User: The target is the bacterial flagellar hook-basal body complex protein FliE.

Target sequence: MIRSIQSHIRGSGQDMGPKVAENRDGDFAKTLKRFIADVDTQLKRADSMMNEFAVGKRADLQNVMIETQKADLSLRLLLRIRNKLVEAYQEIMRMQV

Starting binder: MSKLKRVFDKFMEEVGEDGPFSFEKLEEKYEDIKKETKDPIERRKKMIKLKRPILKKLAKMMIELAEAAAE

Predicted structure:
């Protein structure tokens, strides 16, 4: 199951997220946990920078927008991974027919 | 297989496209925020506050699904 999911994500021809393409069983869950922690950190950073801008502690709007965009891009990648997990599960269920 | 199916069913129920913890449903909440809040920076701040709990739930469910599949 998990090998099929990893293979399905890789076989889509998209090189997105962490480097899991050729690696071992069980490493996918570890890599996913690390990526999610990074995304949460990016959201916290963007929120903190927006707070500082809103109260006048920071004036560099360009950097605030850049950090917000980085967090958004990482979220979009996570959603693609979610969709690929769903696709992999559904494909495995279809093979049982 | 029954554990994996139960975990997957819960995954889809909660963080799937129509679930309460879906990023797809944030568009509806954004419209409410636009009516309520005029300042564009404050709008973005409110959106981040909505995104973080959804990320945490999605993260938990994705990991649970991956671990159930490896069993």
């Amino acid at each position: 199951m998990i090998r099929s999911i990893q293979s399905h994500i890789r076989g889509s021809g998209q090189d997105m997220g962490p480097k899991v393409a050729e690696n071992r069983d069980g490493d996918f869950a570890k890599t996913l946990k690390r990526f999610i922690a990074d995304v949460d950190t990016q959201l916290k950073r963007a929120d903190s920078m927006m707070n500082e801008f809103a109260v006048g502690k920071r004036a560099d709007l360009q950097n605030v927008m850049i950090e917000t965009q980085k967090a958004d891009l990482s979220l979009r990648l996570l959603l693609r991974i979610r969709n690929k997990l769903v696709e992999a599960y559904q494909e495995i269920m279809r093979m049982q027919v | 297989m029954s554990k994996l199916k139960r975990v997957f069913d819960k995954f889809m129920e909660e963080v799937g496209e129509d679930g309460p913890f879906s990023f797809e449903k944030l568009e509806e909440k954004y419209e409410d925020i636009k009516k309520e809040t005029k300042d564009p920076i404050e709008r973005r701040k409110k959106m981040i506050k909505l995104k973080r709990p959804i990320l945490k739930k999605l993260a938990k469910m994705m990991i649970e699904l991956a671990e159930a599949a490896a069993e």

Expert: All structures and binding effects here are inferred by computation, not observed.

User: Would F8A, V15L, E24R and M62F together mature affinity?

Expert: No, predicted affinity erodes sharply. The mutant has no reliable pose, so the starting binder remains the template. In it, Met62 nestles among target Leu32, Leu78, Ile81, Arg82 and Leu85, where a rigid ring may not fit. The mutations also remove Phe8's ring from target Val86 and Tyr89, and Glu24's salt bridge to target Arg82.

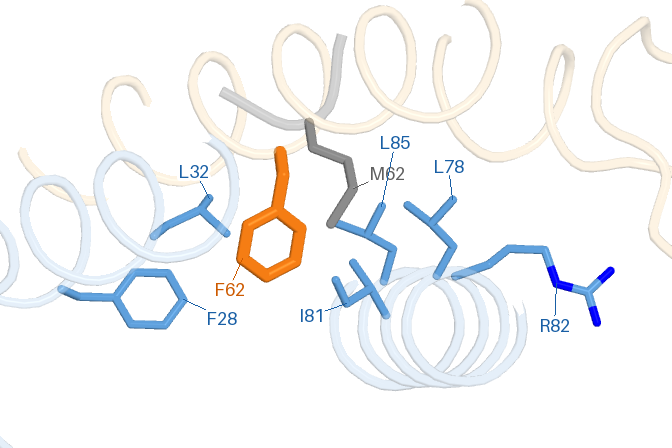
M62F beside target Leu32, Leu78, Ile81 and Leu85, with the old side chain gray, the new one orange and target residues blue. The close-ups each come from a single predicted structure, whose polar contacts are dashed; the description keeps to bonds found in a majority of the models.

User: What do M1L, I41W, R44Y and L55R do to the strength of the complex?

Expert: They weaken it in the prediction. Binder position 55 trades target Val39 and Asp40 for Leu43 and Leu75, greasy neighbours that probably suit arginine poorly. Binder Trp41 also gives up target Phe53 and Leu61 for Met50 and Ala54.

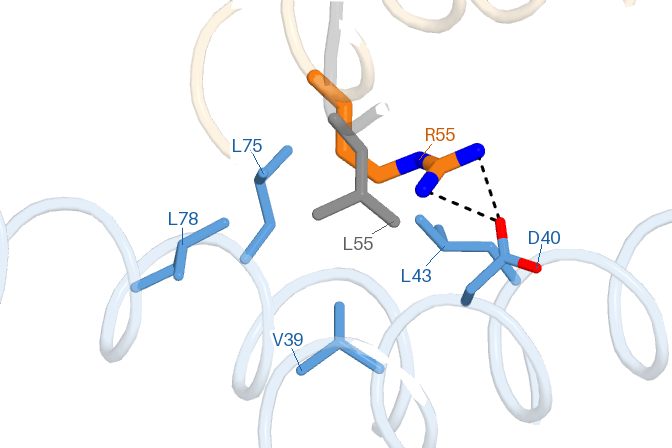
L55R among target Val39, Asp40, Leu43 and Leu75.

User: Do F8Y, F11L, G16R and K45I give better affinity than the template has?

Expert: No, far poorer predicted affinity, with no dependable pose. The mutations alter two binder rings lying against target Arg82, Val86 and Tyr89, and remove Lys45's hydrogen bond to target Asn51. Any of these might matter.

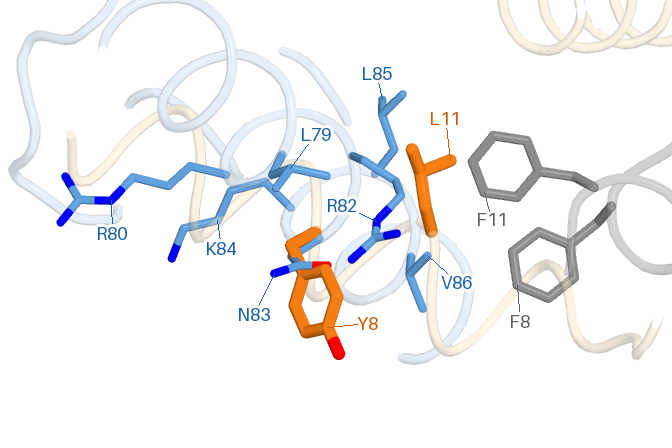
F8Y and F11L, laid onto the template's pose, near target Arg82 and Val86.

User: Following R52M and A59G, how does the binder compare?

Expert: It is predicted to bind better and becomes the template. Binder Arg52 pairs with target Asp40 but sits near the like-charged Lys44. Methionine gives up the salt bridge and lies along target Leu43, Lys44 and Asp47, plausibly relieving repulsion. Binder Gly59 only grazes target Ile36, and its share is unknown.

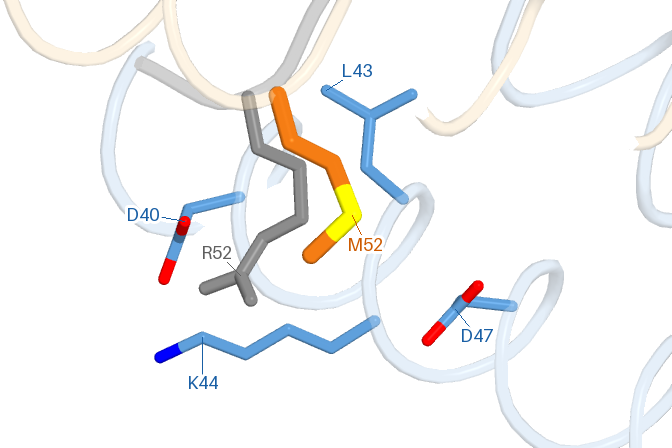
R52M beside target Asp40, Leu43, Lys44 and Asp47.

User: Say whether F11Y with L58F raises binding.

Expert: It doesn't; predicted binding falls steeply, and no convincing pose emerges. Binder Phe11 and Leu58 both rest against target Arg82, so enlarging both may crowd it.

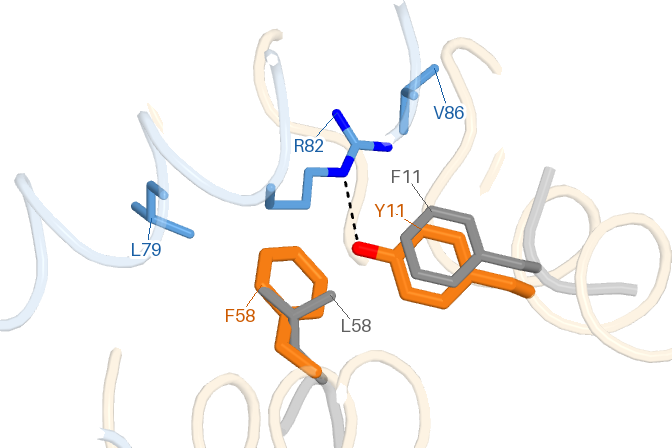
L58F and F11Y around target Leu79, Arg82 and Val86.

User: Classify the A66F, A69D mutant as affinity-enhancing, affinity-reducing or neutral.

Expert: Strongly affinity-reducing, as modelled. Binder Phe66, on the third helix, reaches target Gln6, Phe28, Leu32 and Leu85, where alanine meets only Phe28 and Ala29. Binder Asp69 hydrogen-bonds to the backbone of target Ile5. These added contacts don't explain the loss.

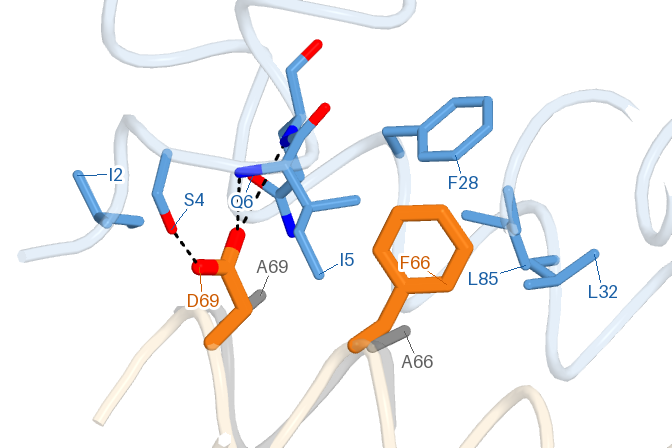
A66F and A69D near target Ile5, Gln6, Phe28 and Leu32.

User: Would K45R, P53E, L55T and A66V count as affinity-maturing?

Expert: Yes, predicted affinity improves, and this mutant becomes the template. Binder Val66 keeps target Phe28 and Ala29 and adds Leu32 and Leu85, suggesting a modest hydrophobe fits there. Binder Arg45 hydrogen-bonds to target Asn51, while Thr55 keeps target Val39 and Asp40. Binder Glu53 has no lasting contact, but replacing proline may steady the third helix. The credit can't be divided.

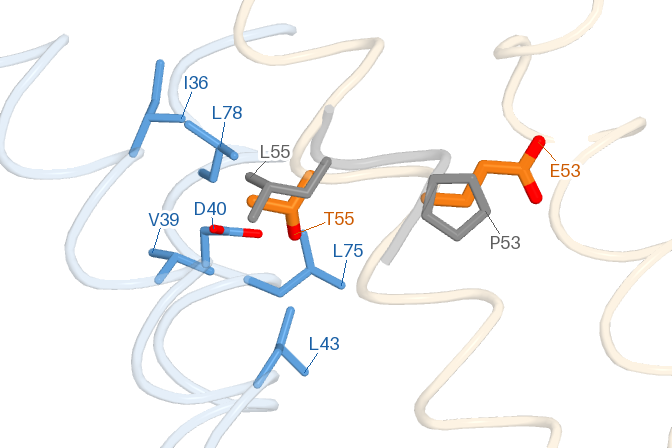
L55T and P53E, with target Val39, Asp40, Leu43 and Leu75.

User: What do M1E, R44E, M47I and M61G do to the complex?

Expert: They are predicted to strengthen it, so all four enter the template. Their own contacts hardly explain why: binder Glu44 touches target Met50 and Met65 as arginine does, and the other three make no stable contact. Elsewhere, binder Val15 and Gly16 gain backbone hydrogen bonds to target Arg82.

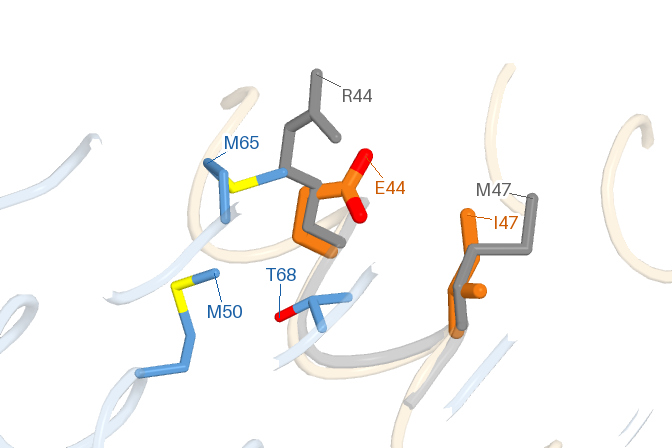
R44E and M47I, with target Met50, Met65 and Thr68.

User: Do I41D, E44I, K51A and G59N improve on the template's affinity?

Expert: No, computed affinity is much poorer, and the pose is uncertain. Binder Asp41 puts a charge where isoleucine covers target Met50, Phe53 and Ala54, and Ala51 cannot keep lysine's salt bridge to target Asp72. Both are plausible costs.

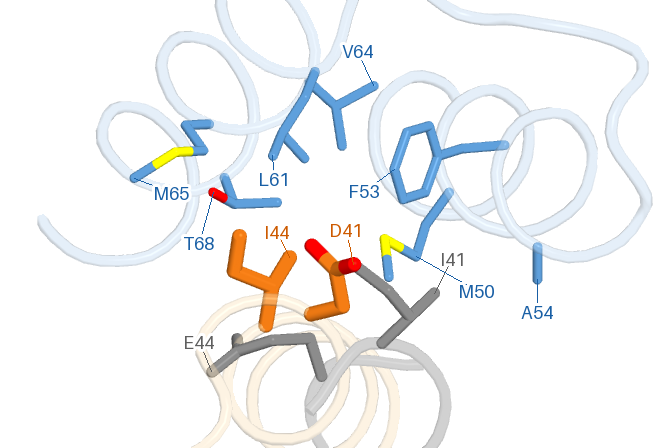
E44I and I41D near target Met50, Phe53, Ala54 and Met65.

User: How does the binder compare after F8Q, L65Q, V66Y and E67Y?

Expert: It is expected to bind far worse. Binder Gln8 merely brushes target Val86 and Tyr89, which phenylalanine covers. Binder Tyr66 loses target Leu85, and Tyr67 replaces the salt bridge to target Lys33 with a hydrogen bond. The new contacts apparently don't compensate.

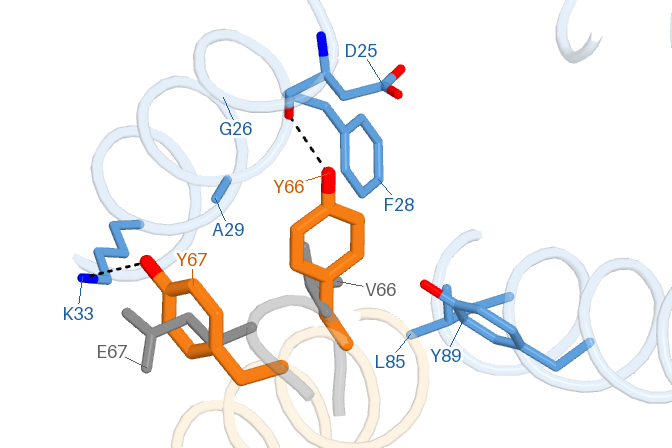
V66Y and E67Y beside target Asp25, Phe28, Ala29 and Lys33.

User: Say whether F8Y, E17D, Y30H and I54F raise binding.

Expert: They don't; they lower predicted binding. Binder Tyr8 keeps target Tyr89 but loses Val86, the shorter Asp17 loses the hydrogen bond to target Asn83, and Phe54 leaves target Leu75. Two backbone hydrogen bonds to target Arg82 also disappear, suggesting the binder's loop shifts.

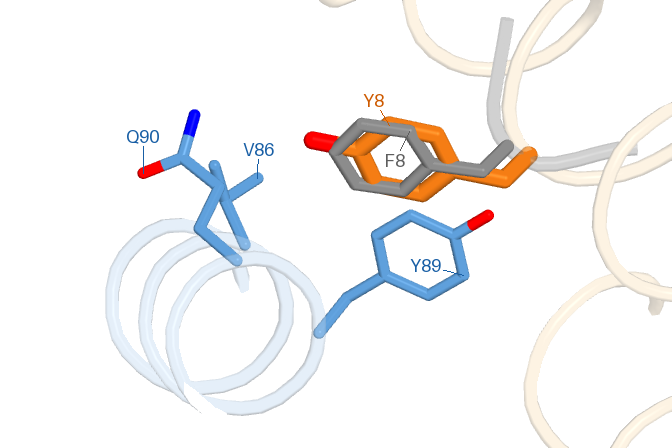
F8Y beside target Val86, Tyr89 and Gln90.

User: How would you classify F11Y with K51A?

Expert: As strongly affinity-reducing in the model. Binder Tyr11 retains target Arg82 and Val86, but Ala51 loses target Leu75 and the Asp72 salt bridge. That makes K51A a natural suspect, though binder Glu17 also lets go of target Arg82 and Asn83.

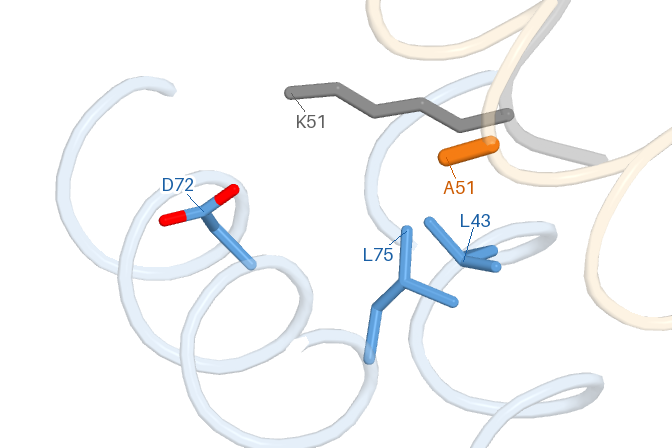
K51A facing target Leu43, Asp72 and Leu75.

User: Would Y30N, K51R, L58V and G59F mature affinity?

Expert: No, predicted affinity drops heavily. Binder Arg51 keeps the Asp72 salt bridge but approaches the target's positive Arg76, possibly meeting repulsion. Binder Val58 loses target Leu78, which the bulky Phe59 now touches, and Glu17 loses its hydrogen bond to target Asn83.

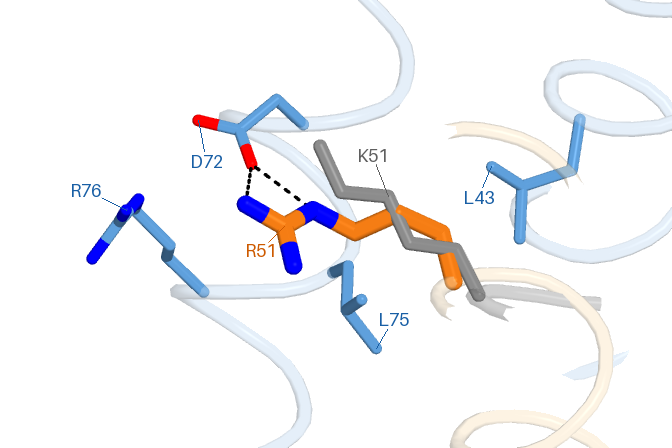
K51R among target Leu43, Asp72, Leu75 and Arg76.

User: What do L4T, L26V, K51P and M62Y do to the complex?

Expert: They greatly weaken it in the prediction, leaving no trustworthy pose. Binder Pro51 removes the salt bridge and may kink the third helix, while Tyr62 brings a rigid, polar-tipped ring to methionine's largely hydrophobic pocket.

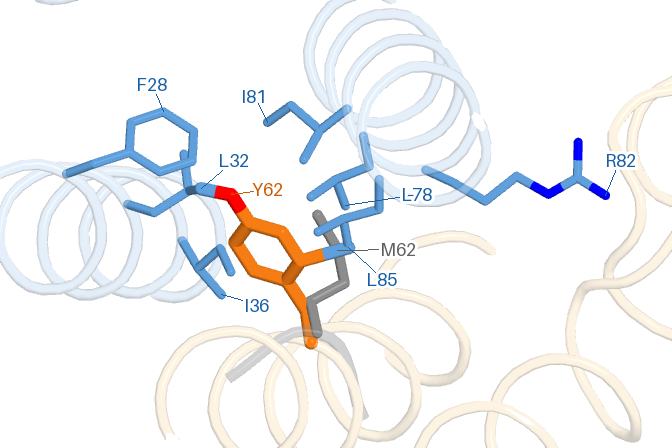
M62Y among target Leu32, Leu78, Ile81 and Leu85.

User: Do F21W and L58Q give better affinity than the template?

Expert: No, poorer predicted affinity. Binder Gln58 gains a hydrogen bond to target Arg82 but loses Leu78. In the binder's loop, Trp21 and Gly16 lose their backbone hydrogen bonds to that arginine, so the trade looks unfavorable.

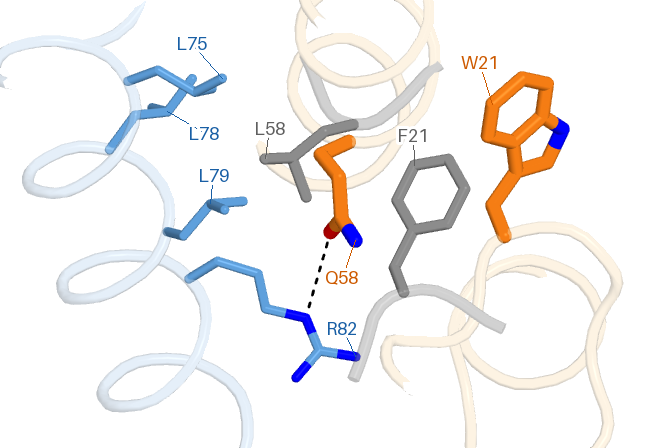
L58Q and F21W near target Leu78, Leu79 and Arg82.

User: Following E17Q, F23L, L26Y and I63Q, how does binding compare?

Expert: It is computed to be far worse. Binder Gln17 detaches from target Arg82 and Asn83, Leu23 and Tyr26 both leave target Leu79, and Gln63 loses target Leu32. Much nonpolar packing goes at once, probably contributing.

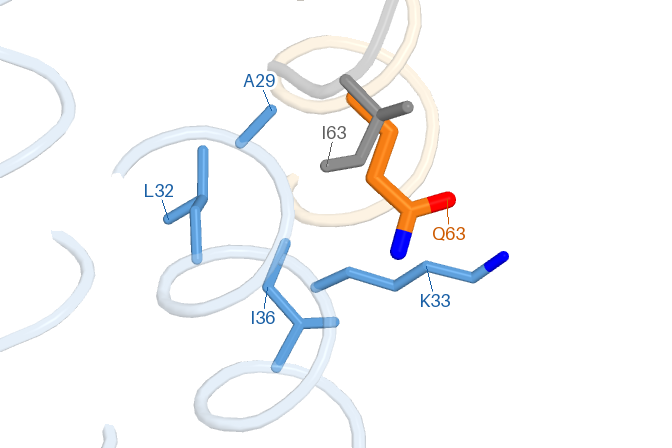
I63Q beside target Leu32, Lys33 and Ile36.

User: Say whether K51M with I63D raises binding.

Expert: It doesn't; predicted binding falls a long way. Binder Met51 keeps target Leu43 and Leu75 but cannot pair with Asp72's charge. Binder Asp63 gains a salt bridge to target Lys33 while abandoning Leu32 and Ile36, probably a poor exchange.

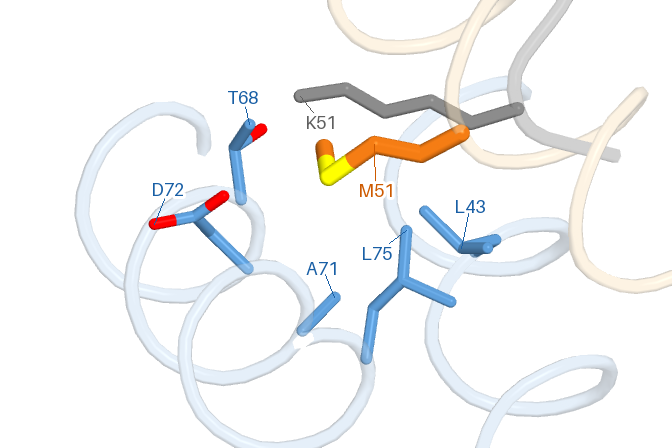
K51M beside target Leu43, Asp72 and Leu75.

User: Which design is best overall, and what does this target want?

Expert: The best carries M1E, R44E, K45R, M47I, R52M, P53E, L55T, A59G, M61G and A66V. It has a confidently modelled interface and is predicted to bind far better than the starting binder.

Its sequence: ESKLKRVFDKFMEEVGEDGPFSFEKLEEKYEDIKKETKDPIERERKIIKLKMEITKKLGKGMIELVEAAAE

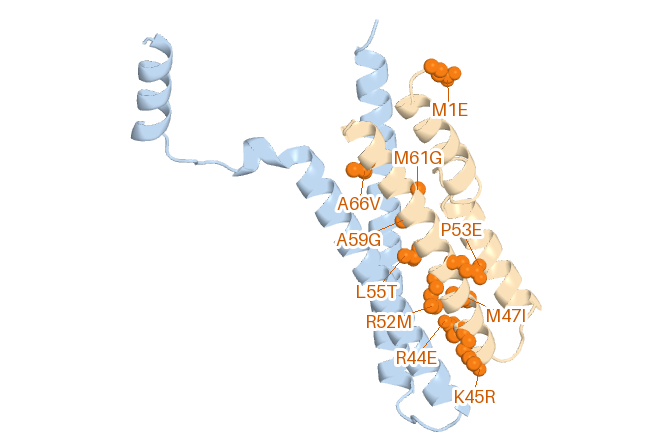
The final complex, with the target pale blue, the binder pale orange and side chains differing from the start as orange spheres.

Mutations always come in groups here, so preferences at single positions are inferences. The predictions favor a third helix lined with nonpolar, nonaromatic side chains: Ile41 and Ile48 at target Met50, Met52 along target Leu43, Leu58 and Met62 at target Leu78, Ile63 at target Leu32 and Ile36, and Val66 at target Phe28.

They also favor matched polar partners: binder Lys51 with target Asp72, binder Glu67 with target Lys33, and binder Arg45 with target Asn51. On the first helix they favor Phe8 and Phe11 against target Val86, followed by a loop that holds target Arg82 through its backbone and target Asn83 through Glu17.

The mutants suggest avoiding rings at binder positions 62 and 66, polar side chains at 8, 58 and 63, and any replacement of Lys51, even arginine.